Mutations in an antibody Fv against a DUF1905 domain-containing protein

A tyrosine at the start of a strand, just after a short loop, is the landmark of this site on a DUF1905 domain-containing protein from Chloroflexota. All structures and binding outcomes described here are computed, not measured.

Target sequence: MADIHFIGPLVRRGNYYCVEFPRFISAELNSRSRIKVKGTINGGDYDGSAFPTGDGRHFIMINARLRQKLGIEVGEEVVVILDAIDETAGSDDRAEAAPTAGLGEPS

Starting Fv: VH: QVQLQQSGSELVRPGASVKLSCKASGYTITSHPIHWVKQRPGQGLEWIGTINPKSGITYYDEKFKNKATLTVDTSSSTAFMQLSSLTSEDSAVYFCTRESHEEGIEGAIKYWGQGTLVTVSA VL: QAVVTQESALTTSPGETVTLTCRSSTGIKIEDYDVNWVQEKPDHFFTGLIGDTDKRIPGVPARFSGSLIGHKAALTITGAQTEDESVYFCALKKDFSLVFGGGTKLTVL

Modelled complex:
């Protein structure tokens, strides 16, 4: 299982609030499909999924309830500590396309 | 006004496949995820899966990952769900639904199609 | 198995306040989810009522409100009306996935 540790900003992407994985983390995950993840954001429990961006990176979404619970806002750096629980669960995403050959723009 | 217009009823035989459509109007289809939901008679709702129409990336509930295939055609503003290897357990009404992000709400399941009845009959 | 539980049926009268509840039977912390409430009227007419657990969707009558009560999500109808006779589903939303409750049939008599 991959061990995901980094610090990065909470940003808004369209209608969603996200933390993007550094490229070196995404390269180690080596997945173009959704990955189930579990761990902490700023020490608070997180249970969700990392989604591919289509250009070789990943992101997690932080919903309104979790942002309120953790007291975080857009622009704040957050500490992300996650484990990939089941890399094959993301293989259910059968529509995944190569970033340079088709769909792949970040959300 | 946002509308999701679904294809008409299907009567199909066991073992066949069917492809259901959900035509979006009143917005740009790539701006919001589309969820697909199953309702059997007298039963509750089951989430089948979700498609992000911009990227084409799909997410499925485990029990549907070998049953349903979600796609989108952005040029026709239409989302599709193909159901394969049909059995009587697949007889249900199927809905597409879209999130609303109005007025600071991040994910309200506001807009629903009218449903498509699929009947699997030997 | 993880399930989301709602009352199967409730009966109220016009003008009464009624509260529908939604909980997880698996120890999932429902307060960490984006809870939605959806109304089903006859002939499969669905519409959203509440998103983000407690935010009324624009256009929804003010008598509908969403909240957390303890470790449950709740839909309260303050001053129920006869047209509120419907089936109400809660849905726990995490990322793009949804888990629906079994639905509560509300009768208004």
């Amino acid at each position: 299982m991959a061990d995901i540790h980094f610090i990065g900003p909470l940003v808004r992407r369209g209608n969603y609030y996200c933390v993007e994985f550094p490229r070196f983390i995404s390269a180690e995950l080596n997945s173009r499909s959704r990955i189930k993840v579990k761990g902490t954001i700023n020490g608070g429990d997180y249970d969700g999924s990392a989604f591919p961006t289509g250009d070789g990176r990943h992101f997690i979404m932080i919903n309104a309830r979790l942002r309120q619970k953790l007291g975080i806002e857009v622009g704040e750096e957050v500490v992300v500590i996650l484990d990939a629980i089941d890399e094959t669960a993301g293989s259910d995403d059968r529509a995944e396309a190569a970033p340079t050959a088709g769909l792949g723009e970040p959300s | 006004q946002v509308q999701l217009q679904q294809s008409g009823s299907e009567l199909v035989r066991p073992g066949a496949s069917v492809k259901l459509s959900c035509k979006a109007s009143g917005y740009t289809i790539t701006s919001h995820p589309i969820h697909w939901v199953k309702q059997r008679p007298g039963q509750g709702l089951e989430w089948i899966g979700t498609i992000n129409p911009k990227s084409g990336i799909t997410y499925y509930d485990e029990k549907f990952k070998n049953k349903a295939t979600l796609t989108v055609d952005t040029s026709s503003s239409t989302a599709f769900m193909q159901l394969s290897s049909l059995t009587s357990e697949d007889s249900a009404v199927y809905f597409c639904t879209r999130e609303s992000h109005e007025e600071g709400i991040e994910g309200a399941i506001k807009y629903w199609g009218q449903g498509t009845l699929v009947t699997v009959s030997a | 198995q993880a399930v989301v539980t709602q009352e199967s049926a409730l009966t109220t009268s016009p003008g009464e306040t009624v509260t529908l509840t939604c909980r997880s039977s698996t120890g999932i912390k429902i307060e960490d989810y984006d809870v939605n409430w959806v109304q089903e009227k006859p002939d499969h007419f669905f519409t959203g009522l509440i998103g983000d657990t407690d935010k009324r969707i624009p256009g929804v009558p003010a008598r509908f409100s969403g909240s957390l009560i303890g470790h449950k999500a709740a839909l309260t109808i303050t001053g129920a009306q006869t047209e509120d006779e419907s089936v109400y589903f809660c849905a726990l939303k995490k990322d793009f996935s949804l888990v629906f409750g079994g639905g509560t049939k509300l009768t208004v008599l």

The prefixes H: and L: mark the antibody's heavy and light chains, each numbered sequentially, and residues without a prefix belong to the target. The landmark is Tyr16, and the site also includes Phe51 and Met61 on strands and a helix bearing Ala64, Arg65 and Arg67. Each design is built from and compared with the template, the best design so far.

Design 1. H:p.His32Met replaces a CDR-H1 histidine that only grazes Asn15. The mutation is predicted to impair binding severely, and the starting Fv remains the template. The variant cannot be placed reliably on the target. So slight a contact hardly explains this, though the histidine may help shape its loop.

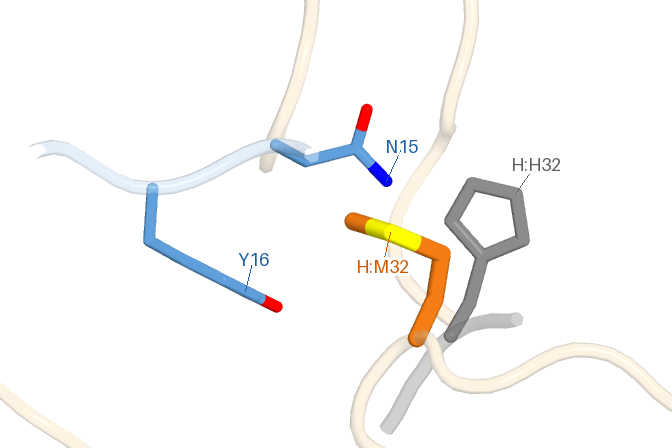
H:p.His32Met is laid onto the template's pose near Asn15 and Tyr16, with the old side chain gray, the new one orange and target residues blue. The close-ups each come from a single predicted structure, whose polar contacts are dashed; the text goes by what most predictions agree on, which may be fewer bonds.

Design 2. H:p.Ser31Asn/p.Gly56Ser changes a CDR-H1 serine that brushes Asn15 and a CDR-H2 glycine with no steady target contact. The pair is predicted to be beneficial and is carried forward. H:Asn31 hydrogen-bonds to Asn15 through its own backbone, H:Ser56 still has no steady partner, and neighboring H:Ser55 now rests against Pro99. The new hydrogen bond may contribute, but neither mutation can be credited alone.

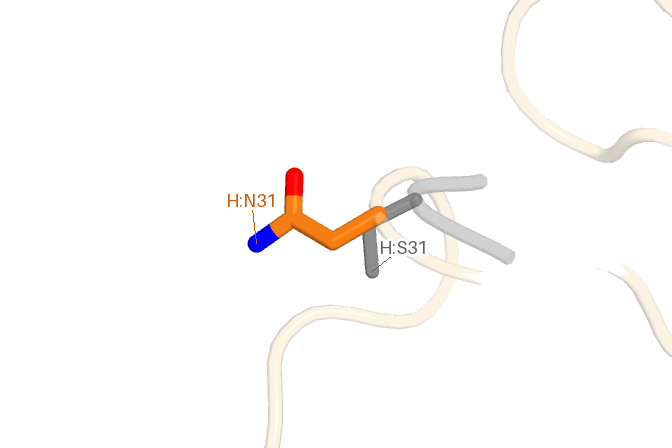
H:p.Ser31Asn is shown with no target residue close enough to be drawn.

Design 3. H:p.Ser55Asp alters the CDR-H2 serine lying against Pro99. This is expected to enhance affinity, and the design becomes the template. The aspartate forms a salt bridge with Arg13, and the pose shifts. H:Ile57 meets Phe59, L:Asp34 and the backbone of L:Tyr33 engage Arg65, and H:Tyr60 loses its packing against Arg94. Pairing an acid with Arg13 is the likeliest source of the gain, although the other contacts may share in it.

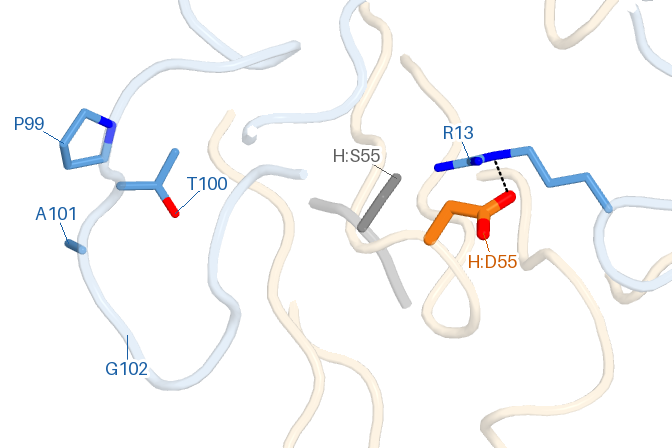
H:p.Ser55Asp is shown with Arg13 and the stretch from Pro99 to Gly102.

Design 4. H:p.Pro33Ala removes a CDR-H1 proline ring that presses against Tyr16. The design is superior by the score and takes over as the template. Alanine makes only marginal contact with Tyr16, and the pose shifts again. Reduced contact does not itself explain a gain, but a smaller residue or a less constrained backbone may let the surrounding loops settle better.

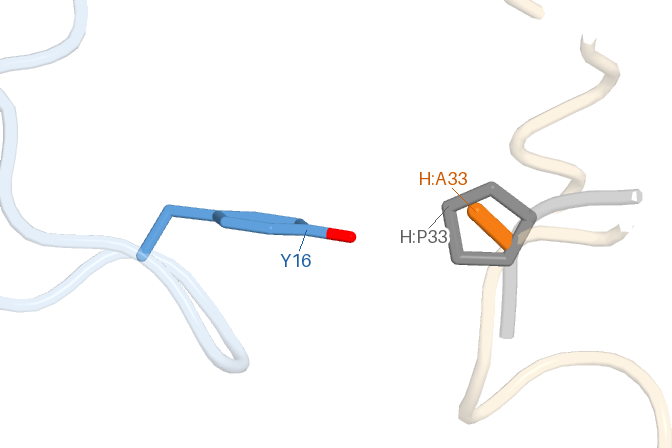
H:p.Pro33Ala is shown beside Tyr16.

Design 5. H:p.Glu106Gly strips the side chain from a CDR-H3 glutamate that lies against Tyr17 and Ala64, hydrogen-bonds to the Ala64 backbone and forms a salt bridge with Arg67. Affinity is expected to fall, so the template stays. Glycine keeps none of these contacts. L:Asp95 also leaves Met61, the backbone of L:Asp32 replaces L:Asp34 in bonding to Asn63, and H:Asp73 comes near the like-charged Glu105. The glutamate probably anchors CDR-H3 to the helix through both its reach and its charge.

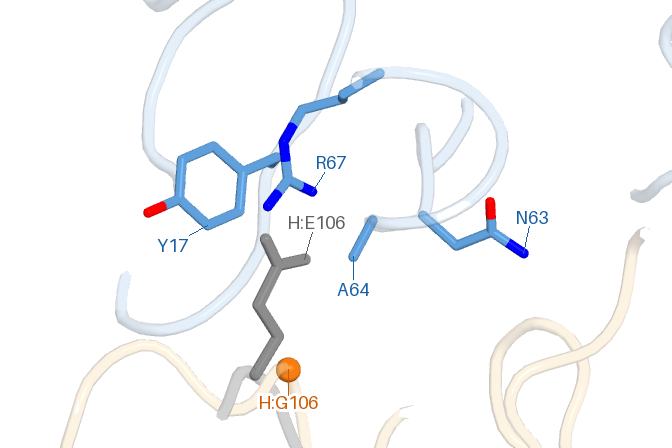
H:p.Glu106Gly is shown with Tyr17, Asn63, Ala64 and Arg67.

Design 6. H:p.Glu99Gln converts a CDR-H3 acid that hydrogen-bonds to Tyr16 into its amide. The change is predicted to be strongly deleterious and is dropped. Despite its similar size, glutamine makes no steady target contact. A carboxylate is a stronger hydrogen-bond acceptor than an amide, which may be what the tyrosine hydroxyl needs here.

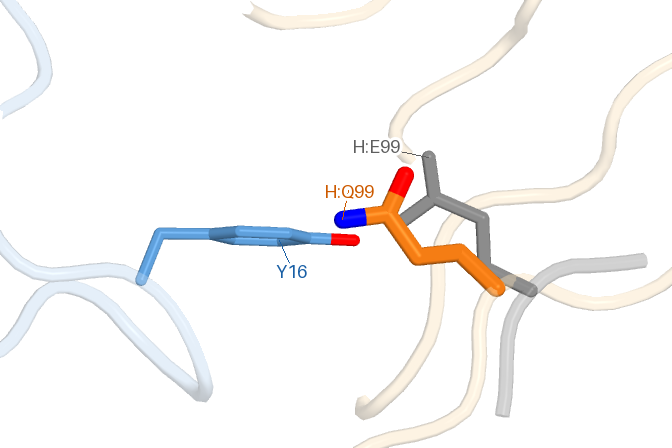
H:p.Glu99Gln is shown beside Tyr16.

Design 7. H:p.His101Asn exchanges a CDR-H3 histidine that both hydrogen-bonds to Asn15 and nestles against it. By the score the design is far inferior, and the template is unchanged. Asparagine retains both kinds of contact, but the pose shifts and H:Tyr59 loses Phe51. The local contacts do not account for so large a drop. The imidazole ring may set a spacing that the shorter amide cannot reproduce.

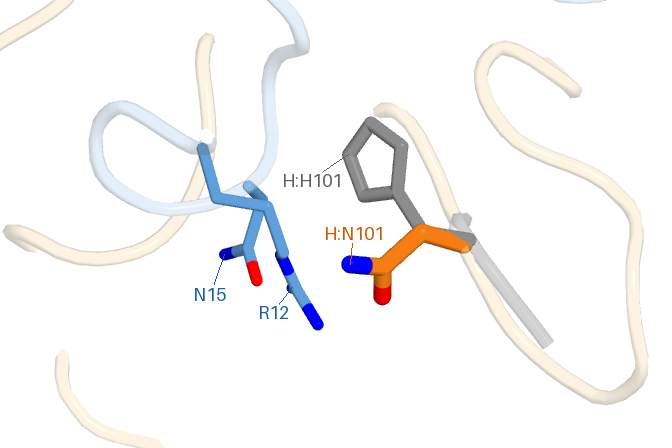
H:p.His101Asn is shown near Arg12 and Asn15, with the old binder laid onto the new pose.

Design 8. H:p.Asp55Arg reverses the charge of the CDR-H2 residue paired with Arg13. This is predicted to impair binding greatly, and the aspartate is kept. The Fv adopts a different pose, in which the arginine lies against Asn42 and hydrogen-bonds to its backbone. Replacing attraction to Arg13 with repulsion plausibly disfavors the earlier arrangement.

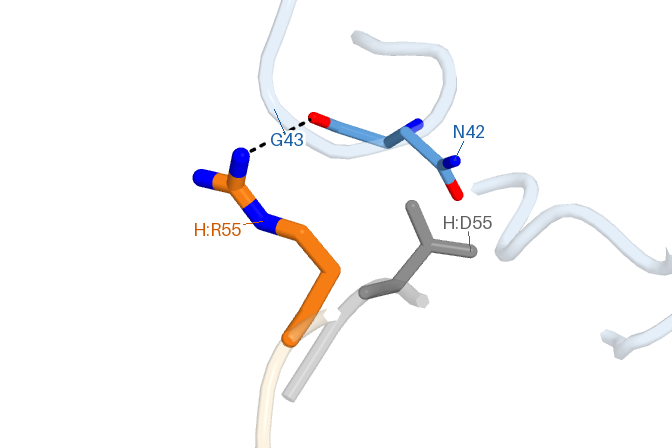
H:p.Asp55Arg is shown near Asn42 and Gly43, with the old binder laid onto the new pose.

Design 9. H:p.Asn52Gly removes a CDR-H2 side chain in faint contact with Tyr16. The design is inferior by the score and is set aside. Glycine has no steady target contact, while H:Pro53 now meets Tyr16 and H:Ile57 meets Ala95. These changes offer no clear explanation, though glycine may loosen the loop that presents H:Asp55.

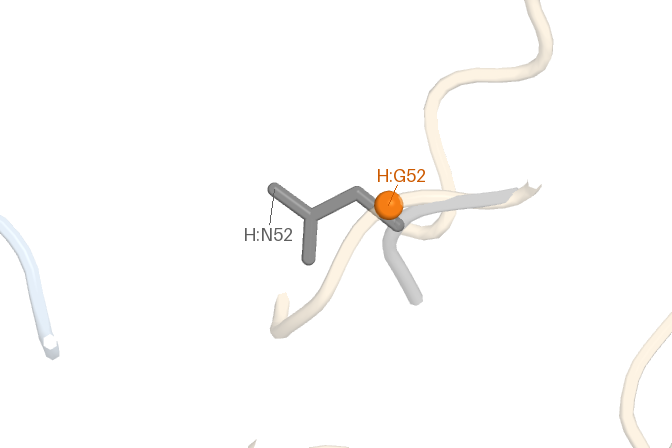
H:p.Asn52Gly is shown with the old binder laid onto the new pose and no target residue close enough to be drawn.

Design 10. H:p.Glu106Tyr/L:p.Phe96Leu changes the glutamate that meets Tyr17, Ala64 and Arg67, together with a CDR-L3 phenylalanine seated against Tyr16, Phe51 and Met61. The combination is expected to reduce affinity sharply, and neither mutation is retained. No dependable pose emerges. Tyrosine lacks the charge to pair with Arg67 and leucine lacks a flat aromatic face, so either or both could be responsible.

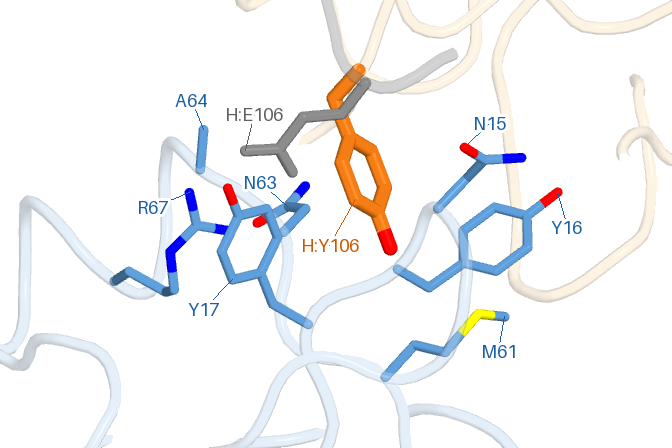
H:p.Glu106Tyr is laid onto the template's pose, near residues including Tyr17, Ala64 and Arg67.

Design 11. H:p.His101Tyr/L:p.Tyr33Leu replaces the histidine bonded to Asn15 and a CDR-L1 tyrosine that skims Arg65. The predicted effect is highly deleterious, so the template stands. H:Tyr101 touches Asn15 without the hydrogen bond, and L:Leu33 still only skims Arg65. In the shifted pose, H:Asp55 replaces H:Glu99 in bonding to Tyr16, while L:Asp32 takes over Asn63 from L:Asp34 and pairs with Lys69. Disturbed bonding around Asn15 and Tyr16 is a plausible cause, but the mutations are not separated.

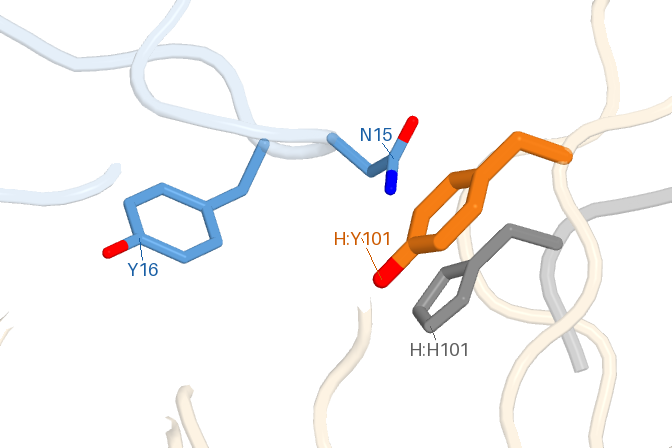
H:p.His101Tyr is shown with Asn15 and Tyr16.

Design 12. L:p.Phe96Asn puts a small polar residue in place of the CDR-L3 ring that contacts Tyr16, Phe51 and Met61. Binding is predicted to be badly impaired, and the mutation is discarded. The modelled complex has no trustworthy pose. Asparagine probably covers too little of this largely nonpolar patch and brings an amide that would be costly to bury.

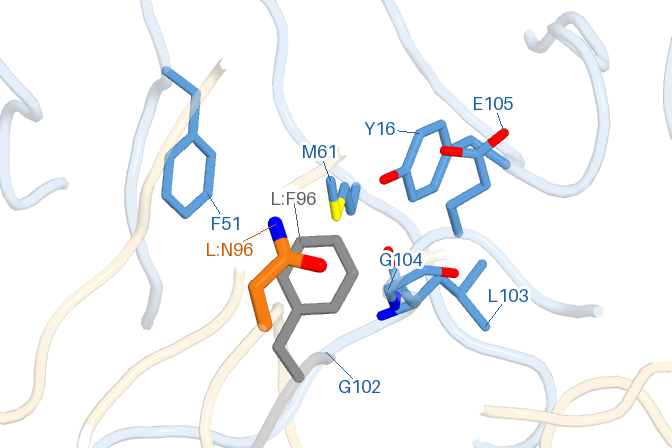
L:p.Phe96Asn is shown with residues including Tyr16, Phe51 and Met61.

Design 13. L:p.Tyr33Phe removes the hydroxyl from the CDR-L1 tyrosine in light contact with Arg65. The mutation is predicted to be neutral and is not adopted. Phenylalanine hydrogen-bonds to Arg65 through its own backbone. Such a bond needs no particular side-chain group, and the hydroxyl appears dispensable.

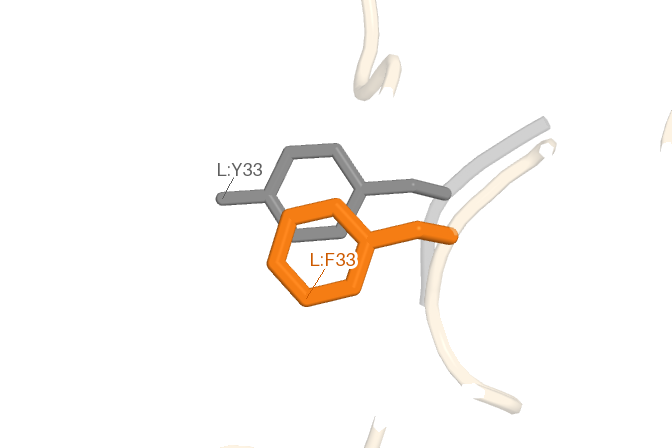
L:p.Tyr33Phe is shown with no target residue close enough to be drawn.

Design 14. L:p.Phe96Tyr adds a hydroxyl to the ring lodged against Tyr16, Phe51 and Met61. It is expected to reduce affinity, and phenylalanine stays in the template. Tyrosine keeps the same partners but gains no hydrogen bond to the target. An unsatisfied hydroxyl or slight crowding could explain the cost, and the retained ring may be why it fares better than asparagine.

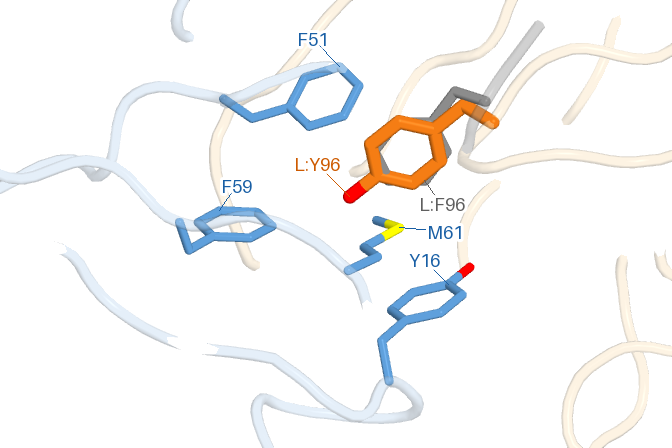
L:p.Phe96Tyr is shown with Tyr16, Phe51, Phe59 and Met61.

Design 15. H:p.Tyr59Arg replaces a CDR-H2 tyrosine resting against Arg34 and Phe51. The design is about level by the score, leaving the template in place. In a shifted pose, arginine lies against Asp92 and the like-charged Arg34, and L:Asp95 gains packing against Ser49. The new contacts may offset both the repulsion and the loss of Phe51.

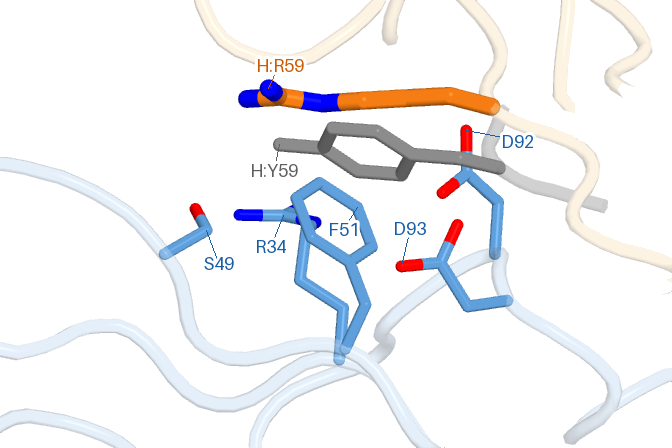
H:p.Tyr59Arg is shown with Arg34, Ser49, Phe51, Asp92 and Asp93.

Design 16. L:p.Asp95Trp enlarges a CDR-L3 residue that hydrogen-bonds to the Ser49 backbone and touches Phe51 and Met61. This is predicted to be severely deleterious and is not carried forward. Tryptophan contacts Phe51, Met61 and Asn63, but the hydrogen bond disappears, the pose shifts and H:Ile57 loses Phe51 and Phe59. The bulky indole probably displaces the Fv while giving up a polar anchor on the strand.

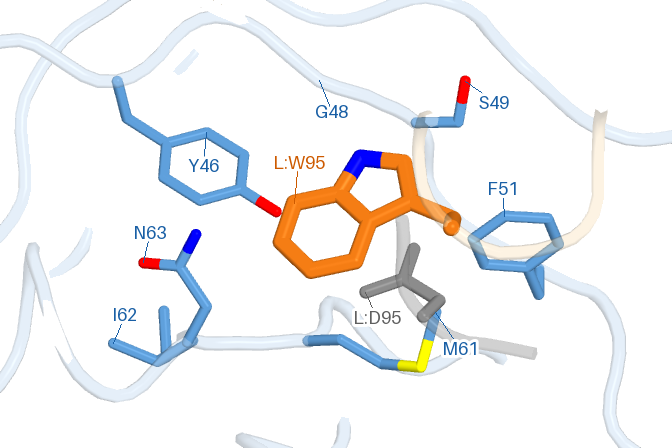
L:p.Asp95Trp is shown with residues including Ser49, Phe51, Met61 and Asn63.

Design 17. H:p.Asp55Tyr swaps the CDR-H2 acid that forms the salt bridge with Arg13 for an uncharged ring. The mutation is predicted to impair binding, and the template is retained. Tyrosine lies against Arg13 and Tyr16 and hydrogen-bonds to the Arg13 backbone, while H:Asn52 gains a bond to Tyr16. These contacts apparently do not make up for the charge pair. With serine and arginine also ranking below aspartate, negative charge seems to be what this position favors.

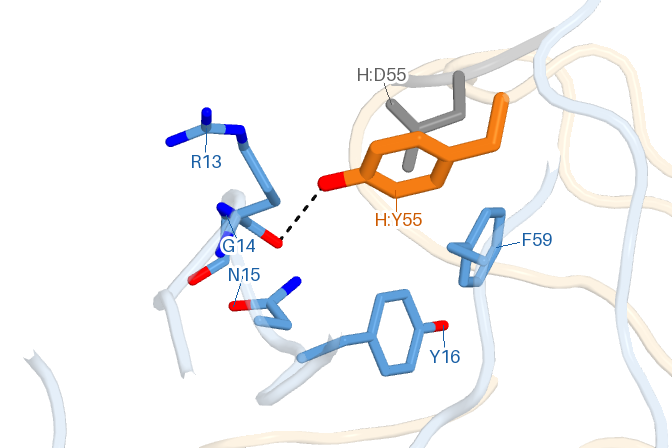
H:p.Asp55Tyr is shown with Arg13, Gly14, Asn15, Tyr16 and Phe59.

The best overall is design 4, which carries H:p.Ser31Asn/p.Pro33Ala/p.Ser55Asp/p.Gly56Ser and the original light chain. It is far superior to the starting Fv by the score, and its interface is modelled with confidence.

Final Fv: VH: QVQLQQSGSELVRPGASVKLSCKASGYTITNHAIHWVKQRPGQGLEWIGTINPKDSITYYDEKFKNKATLTVDTSSSTAFMQLSSLTSEDSAVYFCTRESHEEGIEGAIKYWGQGTLVTVSA VL: QAVVTQESALTTSPGETVTLTCRSSTGIKIEDYDVNWVQEKPDHFFTGLIGDTDKRIPGVPARFSGSLIGHKAALTITGAQTEDESVYFCALKKDFSLVFGGGTKLTVL

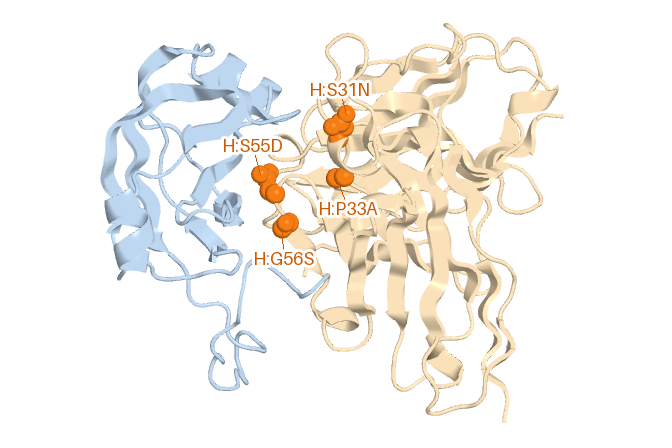
The whole final complex shows the target in pale blue, the binder in pale orange and the side chains that differ from the start as orange spheres.

The predictions favor a binder that covers Tyr16, Phe51 and Met61 with phenylalanine at L:96 and surrounds that patch with well-placed acids. H:Asp55 pairs with Arg13, H:Glu99 bonds to Tyr16, H:Glu106 reaches Arg67 and the Ala64 backbone, and L:Asp95 holds the Ser49 backbone. Histidine is preferred at H:101 against Asn15, and alanine over proline at H:33. H:Asn31 and H:Ser56 are supported only as a pair.

H:59 and L:33 each tolerate the single substitution tried, whereas H:His32 and H:Asn52 appear worth keeping despite their faint contacts. The predictions argue against positive charge facing Arg13, loss of any of those acids, polar groups at L:96 and a bulky ring at L:95.